# Side chains at a binder interface: an Asp23 family target

The target is a protein of the Asp23 family from Micrococcus terreus, annotated with a cell envelope-related function. The sequence used here may represent just one domain.

Target sequence: MTVTVDTPPLTSVDISSAWTTRMGRLARSASRAALVLPGVDAAEVQITGSPSAPVLHVDCAVRGADALDRVTERVTLSIVHSLEELIGVGFAERHITVRHVQLAC

Starting design, a minibinder of 63 residues: MSERERWKRALAELGFRSAEEFEDEDGDRRYRATRRDGSVSYFDYEFFDIYISNLAEQLEEAQ

The site is mostly helical. One stretch of the target supplies the arginines R22, R25, R28 and R32, interspersed with L26, S29, A30, A33, A34 and V36. Another supplies S82, E85, L86 and I87, while L37 and G88 lie in loops. The binder faces this surface mainly with its second helix, assisted by its first helix, a loop and two strands.

All the structures and binding effects that follow come from computation, with no laboratory measurement behind them. Each mutant is built on the best design so far and compared with it, and every mutation is in the binder.

## 1. Y51R/L59M

The verdict on Y51R/L59M is a large loss of predicted binding. Both positions are on the second helix. Y51 lies against target L26, S29, A30, A33, L83 and L86 and hydrogen bonds to the L26 backbone, while L59 leans on target R25.

The mutant cannot be placed reliably on the target, so its contacts are unknown. A charged arginine in the largely nonpolar surroundings of Y51 is a plausible cause, but L59M may contribute. The starting design stays.

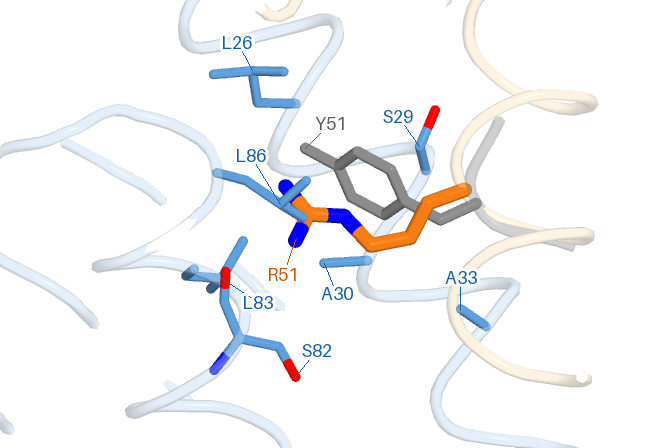
Y51R, laid onto the earlier pose near target L26, S29, A30, A33, S82, L83 and L86, with the old side chain gray, the new one orange and target residues blue. Each close-up shows one of several predicted models, with close polar atoms joined by dashes; the discussion ignores those that don't recur across predictions.

## 2. L14V

As a result of L14V, predicted affinity rises sharply. L14, on the first helix, rests against target L26, whereas the shorter valine has no consistent contact and the binder shifts. Binder R35 gains a salt bridge to target E85, and binder D44 gains one to target R74 plus a hydrogen bond to S78. Binder F47 leaves target A33 and A34, and Y51 loses its backbone hydrogen bond.

Trimming the leucine may let the whole binder settle more favorably. L14V is carried forward.

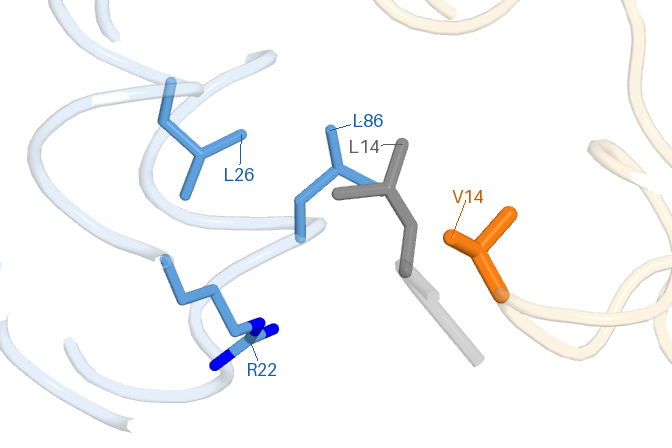
L14V, shown with target R22, L26 and L86.

## 3. Y51V

For predicted binding, Y51V is beneficial. The tyrosine now touches target R25, L26, S29 and L86. Valine lies against S29 and hydrogen bonds to it through the binder backbone.

The pose moves again. Binder E13 reaches target R22, R35 bonds to the backbone of target L86, and F47 returns to target A33. The salt bridges of R35 and D44 disappear, along with the D44 hydrogen bond. A compact nonpolar residue probably lets the helix sit better against the target's small side chains. Y51V joins the best design so far.

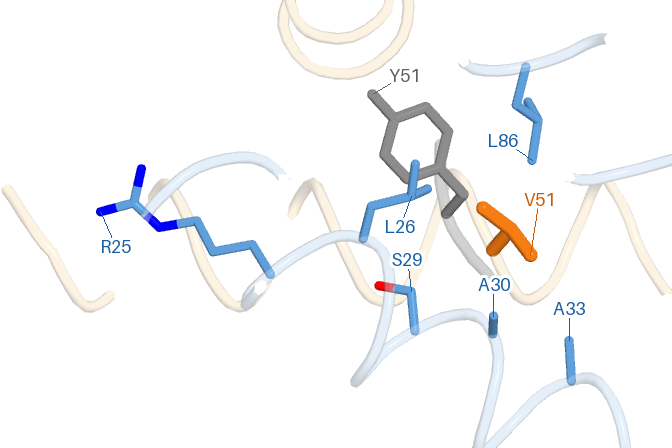
Y51V, shown with target R25, L26, S29, A30, A33 and L86.

## 4. S41D

Modelling S41D shows that it hurts binding badly. S41, on the third strand, sits against target E85 and hydrogen bonds to it. Aspartate hardly reaches E85, and as the pose shifts, binder R35 loses its bond to the target L86 backbone and binder E46 leaves target V36.

The likely cause is charge repulsion, since a hydroxyl that can donate a hydrogen bond gives way to a carboxylate facing another carboxylate. Serine stays.

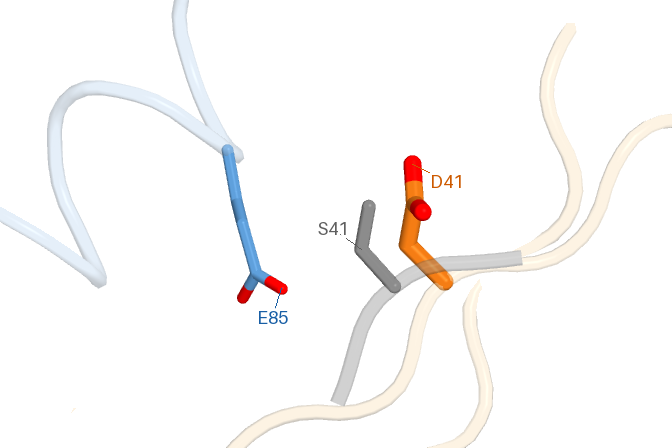
S41D, shown with target E85.

## 5. L55A

Think of L55A as a major downgrade to predicted binding. L55, on the second helix, lies along target R25, and its backbone hydrogen bonds to target S29. Alanine only grazes S29. Binder L59 also loses R25, E13 loses target R22, and V51 loses its hydrogen bond to S29.

An arginine has a hydrocarbon stem beneath its charged tip. Leucine can cover that stem, while alanine is presumably too short. Leucine is retained.

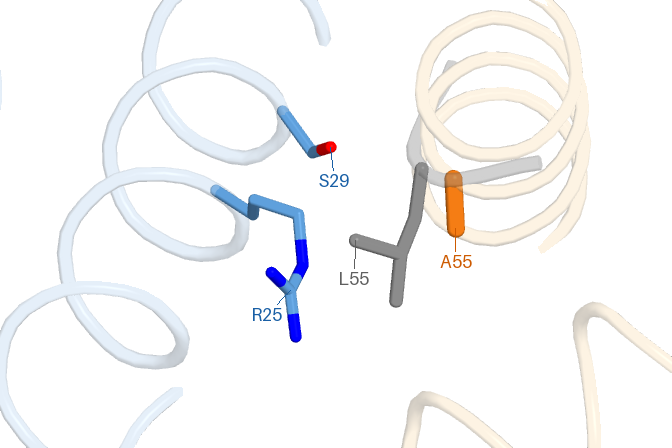
L55A, shown with target R25 and S29.

## 6. S41K/F48L

With S41K/F48L in place, predicted binding falls. Lysine stays against target E85 and replaces the serine's hydrogen bond with a salt bridge. On the second helix, F48 contacts target L86, which the smaller leucine scarcely reaches.

Lost nonpolar contact could outweigh the new charge pair, or lysine itself could be a poor fit. The double mutant cannot separate these possibilities, and neither mutation is kept.

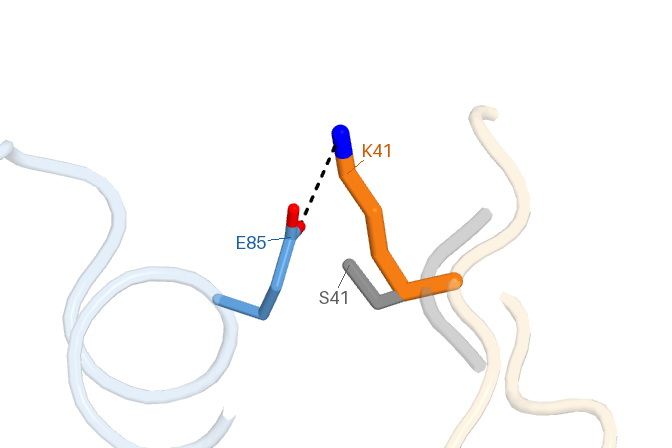
S41K, shown with target E85.

## 7. D28R/I50V

For D28R/I50V, the computed verdict is a gain in binding. Position 28, on the binder's second strand, makes no lasting target contact as either aspartate or arginine. On the second helix, V50 touches target R32 and A33 just as I50 does.

The contacts do not explain the gain. A slightly smaller side chain at 50 or the charge reversal at 28 might matter, but neither can be credited alone. Both are carried forward.

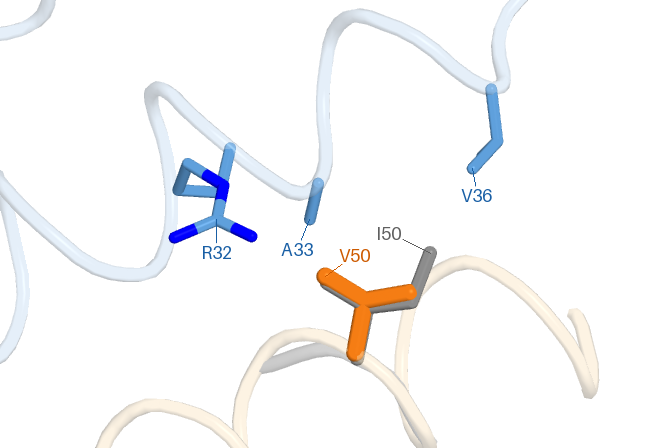
I50V, shown with target R32 and A33.

## 8. K8A/S41R

As a result of K8A/S41R, predicted affinity is essentially neither gained nor lost. Position 8, on the first helix, is clear of the target before and after. R41 rests against target E85 and forms a salt bridge in place of the serine's hydrogen bond.

This looks like an even exchange of polar interactions, although the two mutations could be offsetting each other. The best design so far is unchanged.

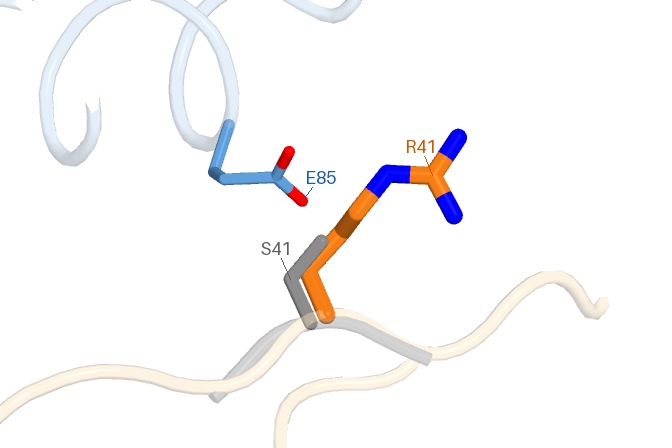
S41R, shown with target E85.

## 9. S41Y/F47I

For predicted binding, S41Y/F47I is very harmful. Tyrosine touches target E85 but lacks the serine's hydrogen bond. F47, on the second helix, spans target A33 and S82, whereas isoleucine meets target L37 instead. Binder E13 gains a salt bridge to target R22, which does not rescue the design.

The missing hydrogen bond, the loss of a flat ring across two small target residues, or both may be responsible. The pair is discarded.

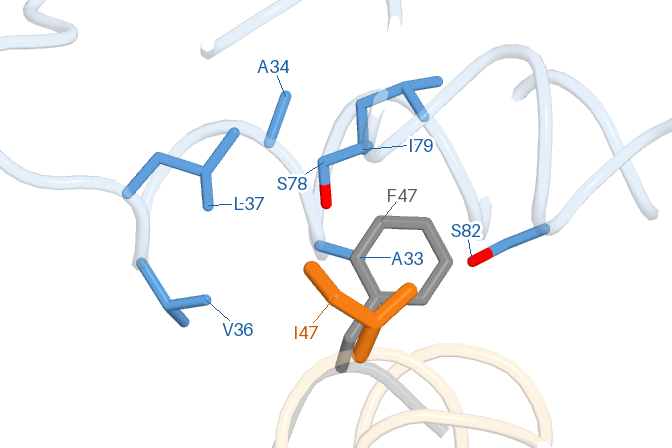
F47I, shown with target A33, A34, V36, L37, S78, I79 and S82.

## 10. S41R

Evaluated alone, S41R neither helps nor hurts predicted binding appreciably. Arginine again lies against target E85 and trades the hydrogen bond for a salt bridge. This suggests that K8A also has little effect in mutant 8.

A salt bridge need not beat a hydrogen bond, because pairing charges means shedding water and restraining a long, flexible side chain. Serine remains.

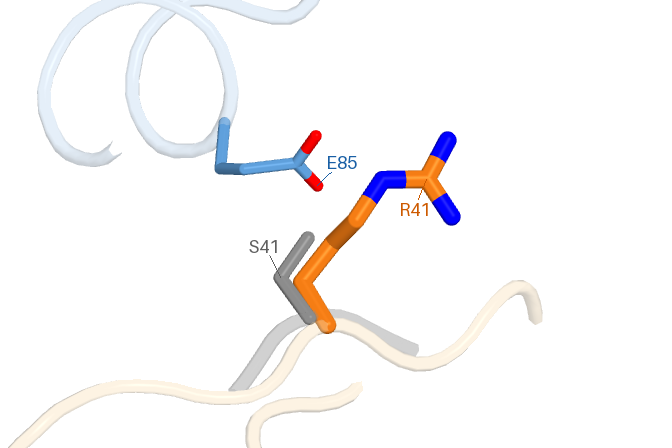
S41R, shown with target E85.

## 11. V14K

Think of V14K as a severe downgrade to modelled binding. In the best design so far, V14 just brushes target L26 and L86. Lysine presses against L86, while binder F16 loses that contact and binder E13 loses both target R22 and its salt bridge to R25. New contacts from binder R35 to target E85, and from binder F47 to target A30 and I79, do not compensate.

Valine outperforms both leucine and lysine in their respective comparisons, which suggests that longer side chains disturb the fit here. Lysine also brings a charge close to target leucines. Valine stays.

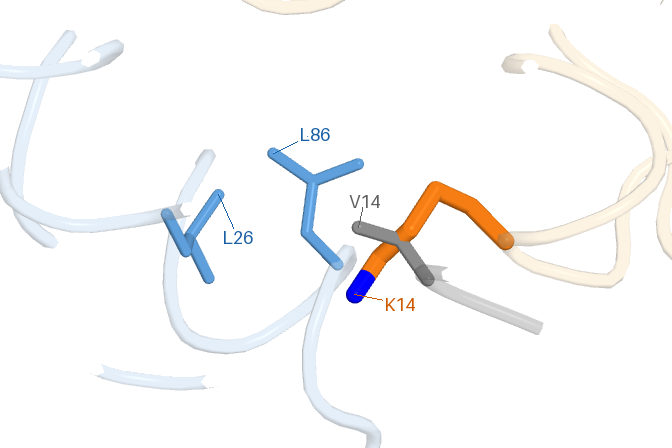
V14K, shown with target L26 and L86.

## 12. D44P/E60I

With D44P/E60I in place, binding is expected to fall. D44, on the third strand, no longer has a regular target contact, and proline only skims target S82. Position 60, on the second helix, is away from the target in both forms. Binder V51 loses a contact with target L86.

Proline lacks a backbone NH and may distort the strand, but E60I cannot be ruled out. Neither is adopted.

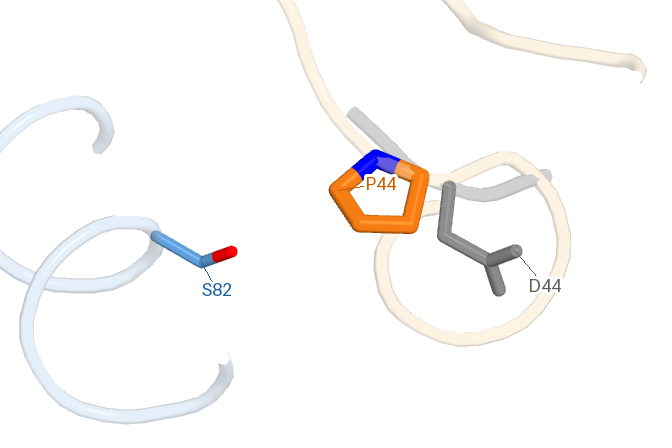
D44P, shown with target S82.

## 13. Q58S

The prediction for Q58S is a large loss of binding. Q58, on the second helix, lies against target R25 and R28 and hydrogen bonds to R28, S29 and the R25 backbone. Serine retains only a faint touch on R25. Binder N54 also loses its hydrogen bond to target S29, and V51 loses target L86.

Glutamine's long side chain ends in an amide that both donates and accepts hydrogen bonds. Serine is polar too, but apparently cannot reach these partners. Glutamine is kept.

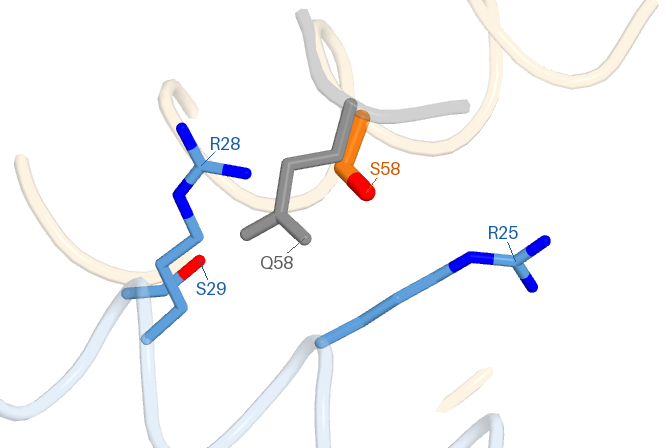
Q58S, shown with target R25, R28 and S29.

## 14. S41R/N54D

As a result of S41R/N54D, computed affinity hardly moves. R41 forms its familiar salt bridge with target E85. N54, on the second helix, touches and hydrogen bonds to target S29. Aspartate preserves this, adds salt bridges to target R28 and R32, and lies against R32. Binder V51, however, loses its backbone bond to S29.

Since S41R alone is neutral, N54D appears roughly neutral too. The lost bond and the cost of desolvating charges may cancel the new pairings. The best design so far stands.

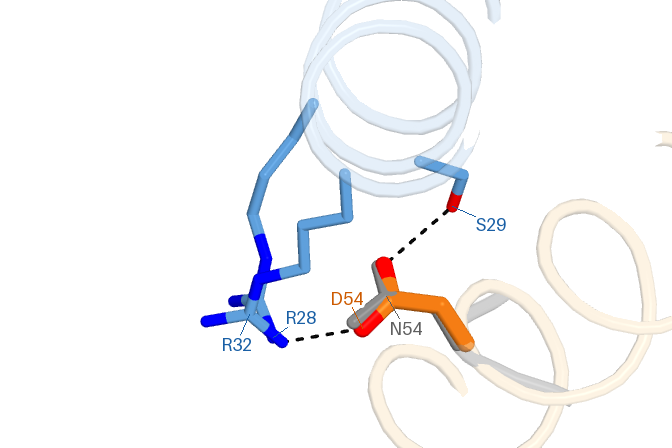
N54D, shown with target R28, S29 and R32.

## 15. S41K/A62Y

For predicted binding, S41K/A62Y is harmful. Lysine forms a salt bridge to target E85 but lacks the serine's snug contact. Near the end of the second helix, position 62 only grazes target R25 as either alanine or tyrosine. Binder V51 no longer rests against target S29.

Both mutants containing S41K fare worse, which casts suspicion on lysine, but each carries a second mutation. This pair is dropped.

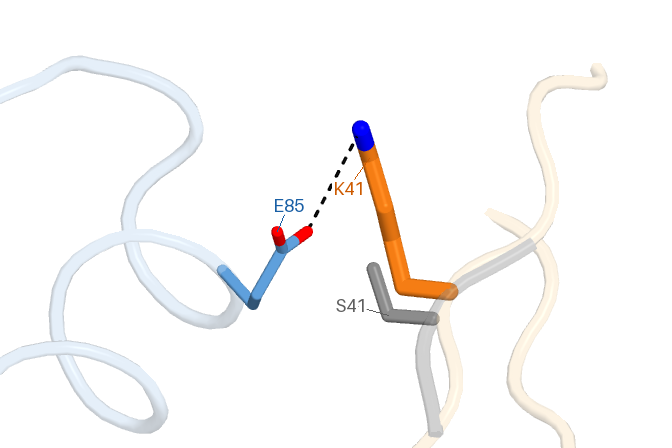
S41K, shown with target E85.

## 16. D37S

When binding is modelled for D37S, the mutation neither helps nor hurts noticeably. Position 37 lies in a binder loop, where neither residue engages the target. Removing a charge there seems to matter little, and aspartate stays.

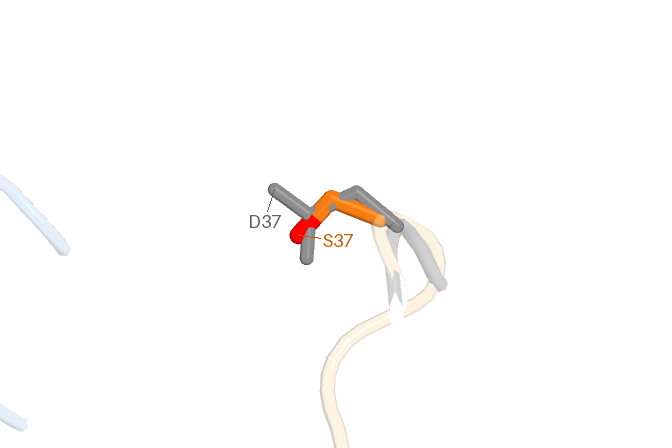
D37S, with no target residue near enough to be drawn.

## 17. E61A

Think of E61A as a neutral mutation for predicted binding. Position 61, near the end of the second helix, has no sustained target contact before or after. Both residues suit a helix, which may explain the tolerance. Glutamate remains.

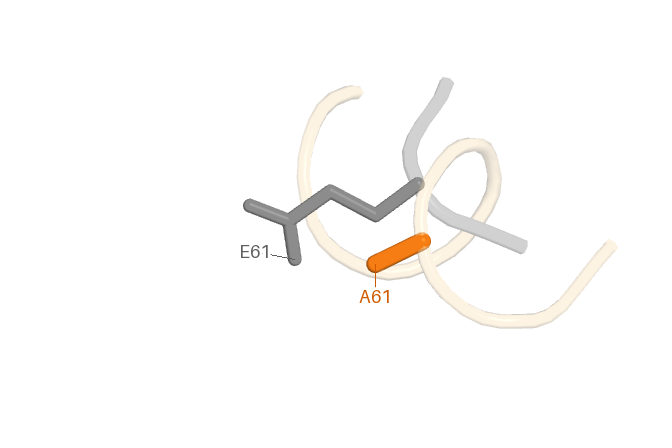
E61A, with no target residue near enough to be drawn.

## The resulting design

The best design overall is mutant 7, carrying L14V/D28R/I50V/Y51V. Its predicted binding is far better than that of the starting design, and its interface is modelled with confidence.

Final sequence: MSERERWKRALAEVGFRSAEEFEDEDGRRRYRATRRDGSVSYFDYEFFDVVISNLAEQLEEAQ

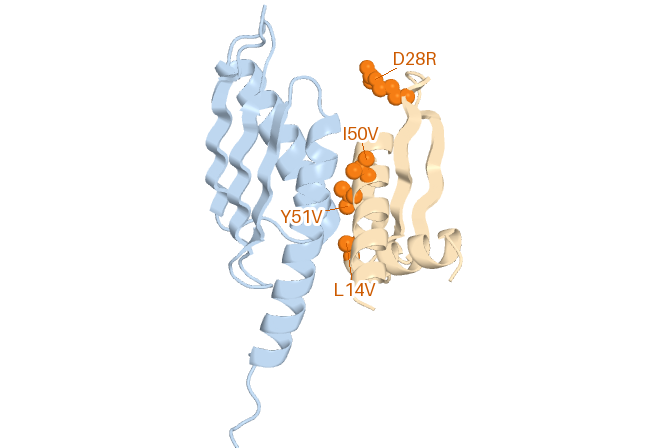
The whole final complex, with the target pale blue, the binder pale orange and side chains that differ from the start as orange spheres.

## What this target wants from a binder

The predictions favor a helix laid along target R25, R28, S29, R32 and A33. The clearest requirements are a sizeable nonpolar side chain at binder position 55, where leucine covers target R25, and a long hydrogen-bonding one at 58, where glutamine links target R25, R28 and S29. Shortening either is predicted to be very costly. Position 54 appears to accept asparagine or aspartate beside target S29.

At binder positions 14 and 51, the predictions favor compact valine over the original leucine and tyrosine. Valine also serves at 50, though its benefit is not separated from that of D28R. Binder F16, F43, F47 and F48 provide aromatic cover for target A33, S82 and L86, and mutants replacing F47 or F48 fare worse, albeit alongside other mutations. Opposite target E85, position 41 does well with a hydrogen bond donor, either serine or arginine.

The models argue against aspartate at 41 and lysine at 14, and more tentatively against arginine at 51, lysine or tyrosine at 41 and proline at 44. Overall, they favor side chains of the right size and reach, and extra salt bridges do not by themselves ensure stronger predicted binding.